# Editing a minibinder against a Streptomyces HAAS domain protein

The target is a HAAS signaling domain-containing protein from Streptomyces.

Target sequence: MGIESDQLVFDYLSRVGDLAQRRQLSSKARMGLVASLRDEIARQRKDGGADSPAAVRRILARLGPPDAVVSAVEDGGPALPGQRAVEEPGPWEAESRGGV

Starting binder sequence: PSKKEKLKKKVEKFLEELENVIETRKDIKKLKKKAKKIIKLYKKQGIDNDDVAYVIFMFLTLLDIVSNINESNKKYIKKKYNELKEKLEKILKQ

Backbone model:
């Protein structure tokens, strides 16, 4: 269980959120983006079976730097690079995702 | 007291509880439920303070780390808590 891994994830999400705010994405879009990234990172950490800092860094590398992720959303692209984002009705509700 | 003022009080109480949870690690799951309820209330009321909901969401994310708190990451968690608290206080003063 990686304390450093948790910090890497939180710092990544914080940087995305701060950058989205500086680029004046709406609060709804910012929260949706960060929530989608949080859920996807949690899913990959669980599915990968490895929660080391190295494994987390690889997950974050596949998602891309915060700048690229925010830019993709500004251009109307999917919230996750190289993945089809689900239409984002309530992506911040993690427990709803788990149940339905 | 207005709906906005009542919601501010809920947020202030949430922060007090979060400080206690960071120290004790007790009732994390309960506090997560309160955070989700506060987020829903801000979104439902359309108070144009969706920034508050975002900051509360970040506190919710921080609570995931608190479950694994130890001496080596306690300083990190407190630092991030204070940064989020400052952002929230600026928003609420508007």
């Amino acid at each position: 269980m990686g304390i450093e891994s948790d910090q890497l994830v939180f710092d990544y999400l914080s940087r995305v959120g701060d950058l989205a705010q500086r680029r004046q994405l709406s609060s709804k879009a910012r929260m949706g983006l960060v929530a989608s990234l949080r859920d996807e990172i949690a899913r990959q950490r669980k599915d990968g079976g490895a929660d080391s800092p190295a494994a987390v860094r690889r997950i974050l590398a596949r998602l891309g730097p915060p700048d690229a992720v925010v830019s993709a959303v500004e251009d109307g692209g999917p919230a996750l690079p190289g993945q089809r984002a689900v239409e984002e009705p309530g992506p911040w509700e993690a427990e709803s995702r788990g149940g339905v | 007291p207005s709906k906005k003022e009542k919601l501010k009080k809920k947020v202030e109480k949430f922060l007090e509880e979060l400080e206690n949870v960071i120290e004790t690690r007790k009732d994390i799951k309960k506090l997560k439920k309160k955070a989700k309820k506060i987020i829903k209330l801000y979104k439902k009321q359309g108070i144009d303070n969706d920034d508050v909901a975002y900051v509360i969401f970040m506190f919710l994310t921080l609570l995931d780390i608190v479950s694994n708190i130890n001496e080596s990451n306690k300083k990190y968690i407190k630092k991030k808590y204070n940064e989020l608290k400052e952002k929230l206080e600026k928003i609420l003063k508007q």

All structures and outcomes here come from computational predictions of the binding interface, not from measurements.

## S to A at position 67

The first variant replaced S67, a residue in the binder's third helix with no steady target contact. Predicted binding was unchanged. Alanine made no lasting contact either, and the starting sequence remained the working design.

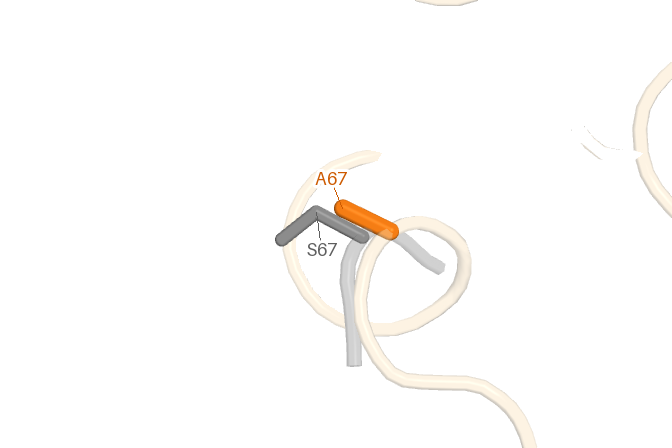
S to A at position 67, with the old side chain gray and the new one orange; target residues, blue in these close-ups, are too distant to appear. Each close-up shows one of several predicted models, with close polar atoms joined by dashes; a bond that most other predictions lack is treated as absent in the text.

## K to L at position 3

The binder's K3, in the first helix, also lacked a stable contact with the target. Leucine scored about the same and was not kept. It too made no steady contact, which probably explains why losing the charge mattered little.

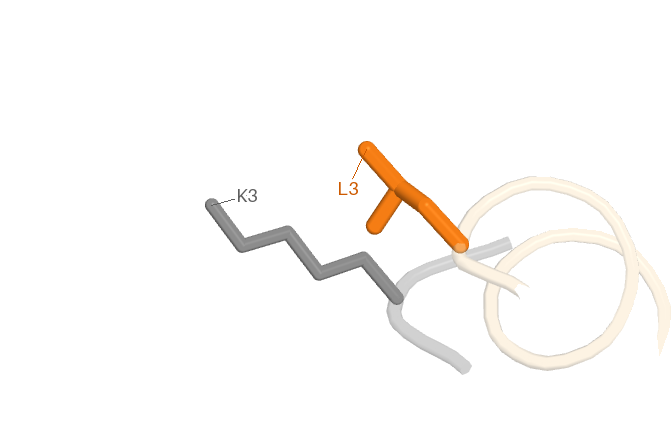
K to L at position 3, with no target residue close enough to draw.

## Y to L at position 76

From the binder's fourth helix, Y76 lay against the target's Q7 and D11, hydrogen bonding to D11 and to the backbone of Q7. With leucine there, the variant was predicted to bind more weakly. L76 still touched Q7 but had no hydroxyl for hydrogen bonding, a loss that new contacts elsewhere apparently could not offset.

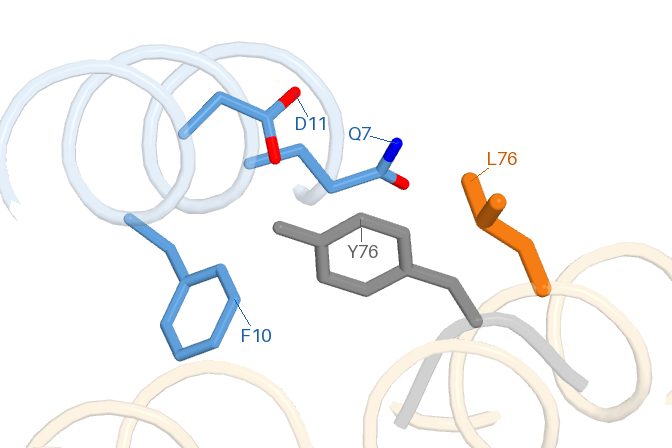
Y to L at position 76, beside target residues Q7, F10 and D11.

## M to S at position 58

M58, in the binder's third helix, rested against the target's F10 and S14. The serine variant scored below the working design. S58 only grazed F10, suggesting that a small polar side chain cannot replace methionine's long, nonpolar reach.

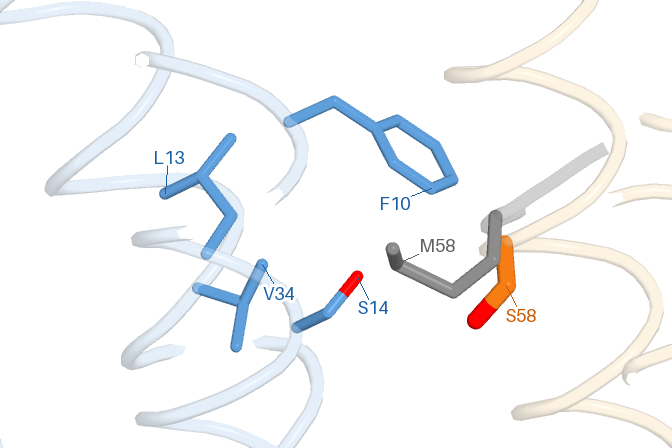
M to S at position 58, with target residues F10, L13, S14 and V34.

## D to N at position 51

Earlier in that helix, D51 formed a hydrogen bond with the target's S27 and a salt bridge with R30. Asparagine left predicted binding about where it was, so aspartate stayed. N51 hydrogen bonded to R30, and this similarly sized polar partner seemed to serve without a charge.

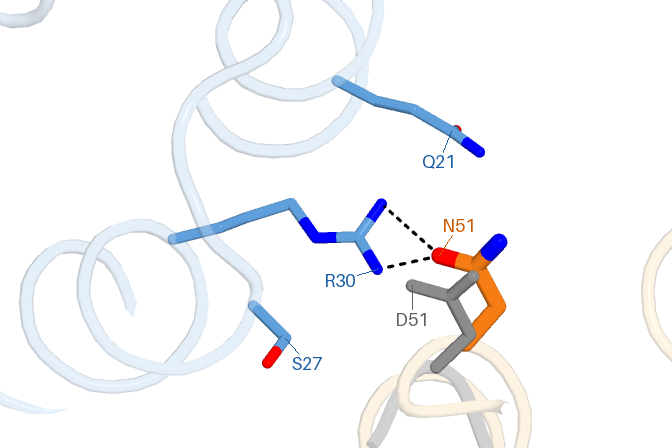
D to N at position 51, near the target's Q21, S27 and R30.

## F to H at position 57

The ring of F57, also in the third helix, covered the target's M31, V34, A35 and R38. Histidine greatly reduced predicted binding. H57 retained only M31 and A35, and its polar ring was probably a poor match for this largely hydrophobic patch.

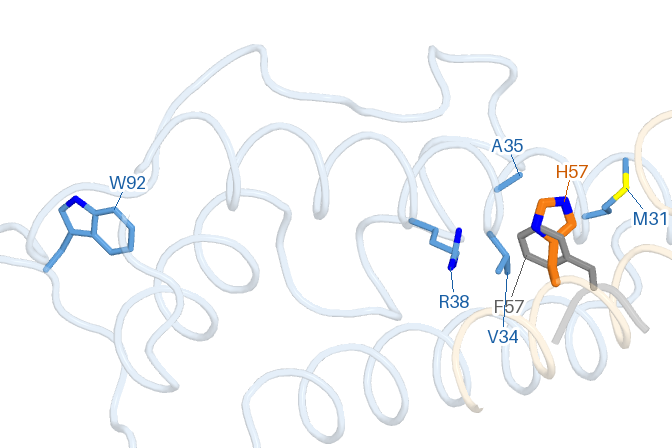
F to H at position 57, with target residues M31, V34, A35 and R38.

## T to W at position 61

One helical turn along, the binder's T61 touched the target's F10. The tryptophan variant was predicted to bind more weakly. W61 reached V9, F10, L13, V34 and R38 on the target, but the binder's I65 lost contact with D6. The bulky ring may have disturbed the fit around it.

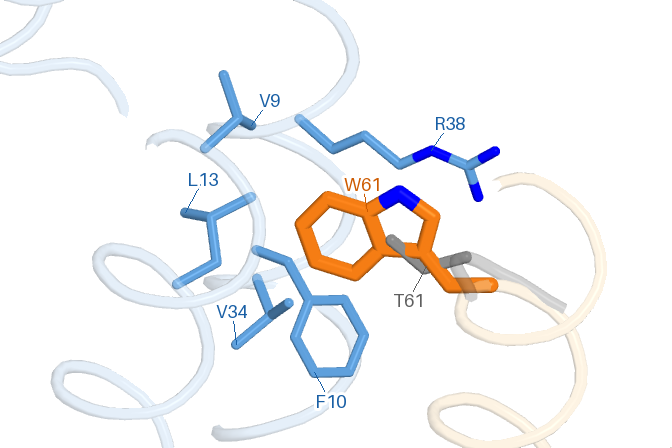
T to W at position 61, among the target's V9, F10, L13, V34 and R38.

## Y to R at position 54

Y54, in the binder's third helix, sat against the target's R30, M31 and V34. Arginine scored far below the working design. R54 kept those neighbors, reached G17 and hydrogen bonded to Q21, but it also put a positive charge near R30. Repulsion and the loss of the aromatic ring may both have contributed.

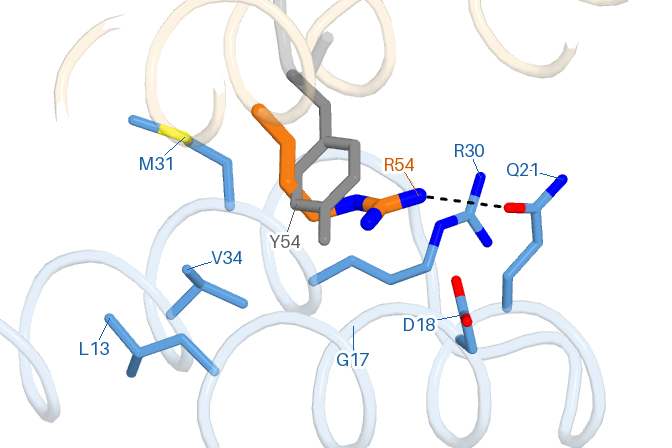
Y to R at position 54, with target residues G17, Q21, R30, M31 and V34.

## Y to Q at position 54

This variant put neutral glutamine in place of the same tyrosine, beside the target's R30, M31 and V34. Predicted binding fell sharply. Q54 merely brushed those residues and G17. A large loss without any added charge suggested that tyrosine's broad ring was valuable in itself.

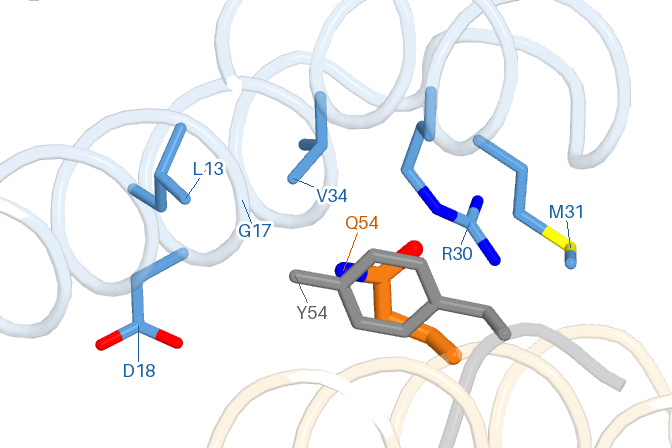
Y to Q at position 54, near the target's G17, R30, M31 and V34.

## D to Y at position 51

Here tyrosine replaced the binder's D51, the polar partner of the target's S27 and R30. The result was predicted to bind much more weakly. Y51 leaned against Q21 and lost both original interactions. Given that asparagine was tolerated, the site seems to need a compact side chain that can engage R30.

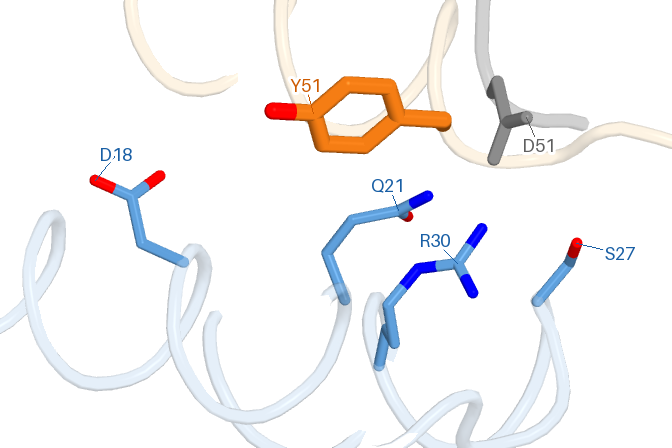
D to Y at position 51, with target residues D18, Q21, S27 and R30.

## F to N at position 57

Asparagine took the place of the binder's F57, which spanned the target's M31, V34, A35 and R38. Predicted binding was reduced. N57 made only faint contact with V34, A35 and R38, and the binder's Y76 lost its hydrogen bond to the Q7 backbone. As with histidine, polarity was a likely problem, though the contacts did not explain why histidine fared worse.

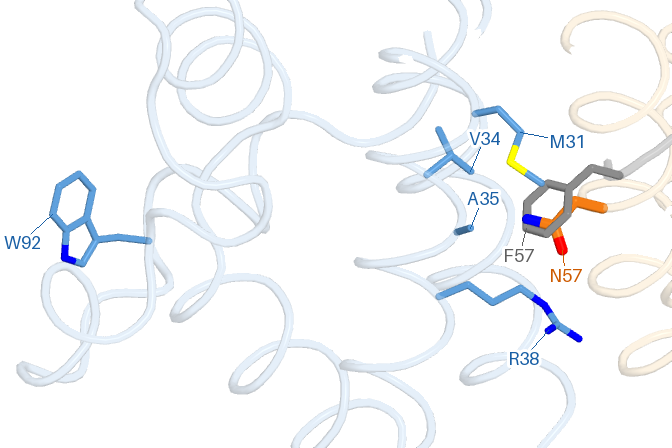
F to N at position 57, facing the target's M31, V34, A35 and R38.

## L to M at position 84

L84, in the binder's fourth helix, lay just within reach of the target's F10. Methionine made no appreciable difference to predicted binding and was not adopted. M84 met F10 more fully, and the binder's Y76 also touched it, so extra contact at this edge apparently added little.

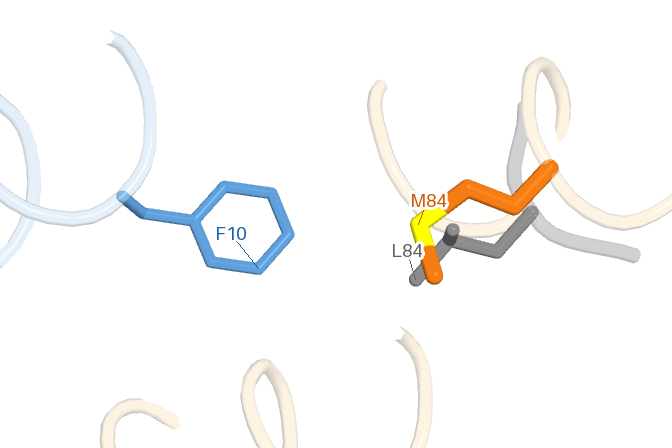
L to M at position 84, next to the target's F10.

## K to L at position 80

In the same helix, K80 lay along the target's F10 and formed a salt bridge with D11. The leucine variant scored below the working design. L80 preserved the F10 contact but not the salt bridge, while the binder's Y76 lost its hydrogen bonds and its contact with D11. Lysine may help organize this polar cluster.

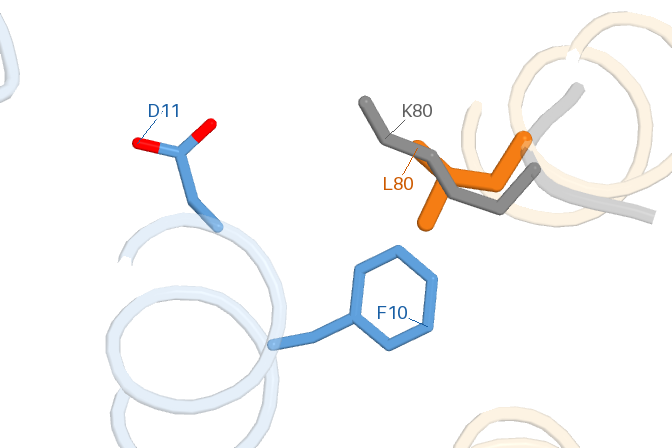
K to L at position 80, with target residues F10 and D11.

## Y to H at position 54

Histidine put a smaller ring where the binder's Y54 met the target's R30, M31 and V34. Predicted binding was reduced, though less than with arginine or glutamine. H54 held on to R30 alone. A flat ring may supply part of what this site needs, with tyrosine's larger one reaching the hydrophobic residues too.

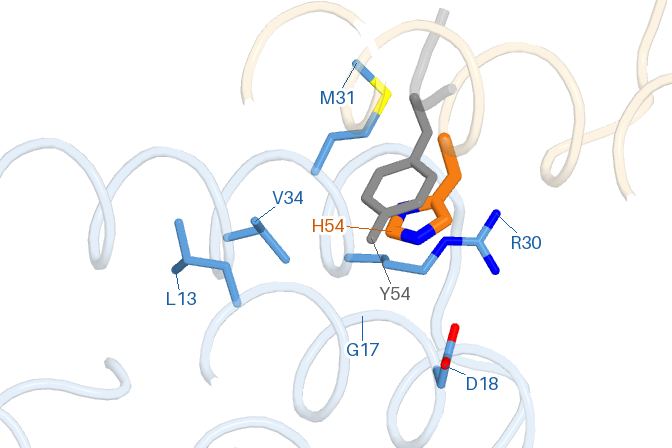
Y to H at position 54, beside the target's R30, M31 and V34.

## I to F at position 65

I65, late in the binder's third helix, touched the target's D6 and F10. Phenylalanine scored level with the working design, which kept isoleucine. F65 met the same residues, suggesting that either hydrophobic shape could do the job.

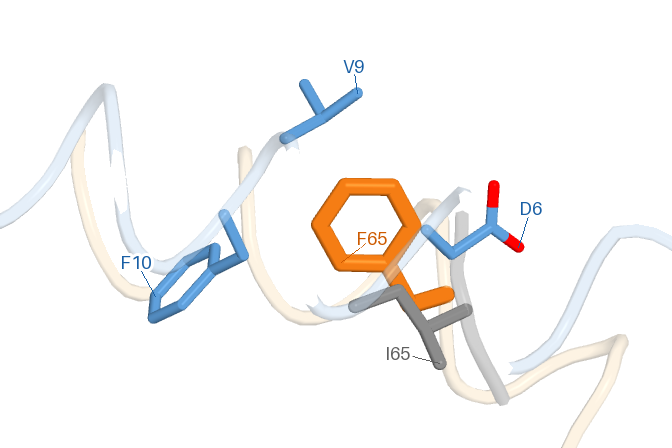
I to F at position 65, with target residues D6, V9 and F10.

## F to I at position 57

This edit exchanged the binder's F57, over the target's M31, V34, A35 and R38, for a branched aliphatic residue. The variant was predicted to bind more tightly and became the working design. I57 touched only M31 and A35, as histidine had, but was entirely nonpolar. The binder's D50 gained contacts with S27, K28 and M31, while Y76 lost its hydrogen bond to the Q7 backbone. A smaller hydrophobic residue may have let the helix settle better.

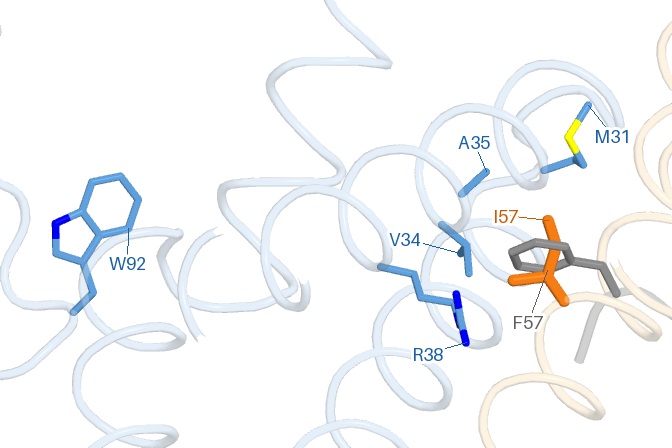
F to I at position 57, with target residues M31, V34, A35 and R38.

## I to L at position 57

In the new working design, I57 contacted the target's M31 and A35. Changing it to leucine improved predicted binding again, and the edit was kept. L57 recovered V34 and R38, although the binder's D50 lost M31. Leucine branches farther from the backbone than isoleucine, which probably let it span the patch without phenylalanine's bulk.

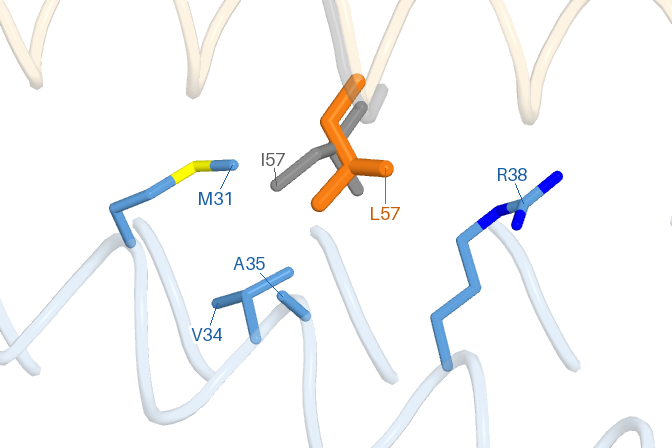
I to L at position 57, against the target's M31, V34, A35 and R38.

## The resulting design

The best design differed from the start only by F to L at position 57. It scored above the starting binder, and its interface was predicted with confidence.

Final binder sequence: PSKKEKLKKKVEKFLEELENVIETRKDIKKLKKKAKKIIKLYKKQGIDNDDVAYVILMFLTLLDIVSNINESNKKYIKKKYNELKEKLEKILKQ

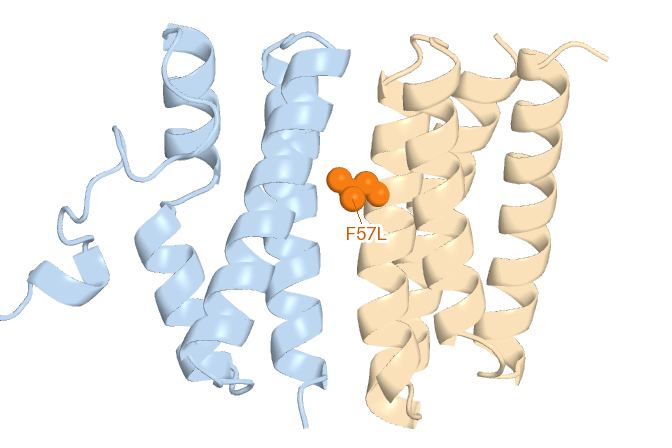
The final complex, with the target pale blue, the binder pale orange and the changed side chain, L57, as orange spheres.

## What this target wants from a binder

The predictions favor a binder whose third helix covers the target's hydrophobic surface from F10 to M31, V34 and A35. Position 57 did best with a medium-sized aliphatic side chain, especially leucine. Position 54 favored tyrosine's broad ring against R30 and V34, and position 58 favored methionine's reach to F10. Nearby, position 61 preferred small threonine to tryptophan, while 65 and 84 each tolerated another hydrophobic residue.

Around that core, the models favor polar partners: aspartate or asparagine at 51 for the target's R30, and tyrosine at 76 for D11. Lysine was preferred to leucine at 80, although the final model retained only its F10 contact and not its salt bridge.

The predictions argue against small polar residues at 57 or 58, arginine, glutamine or histidine at 54, bulky rings at 51 or 61, and leucine at 76 or 80. Touching more of the target did not by itself improve predicted binding; the gains came from refining the shape of a side chain that was already hydrophobic.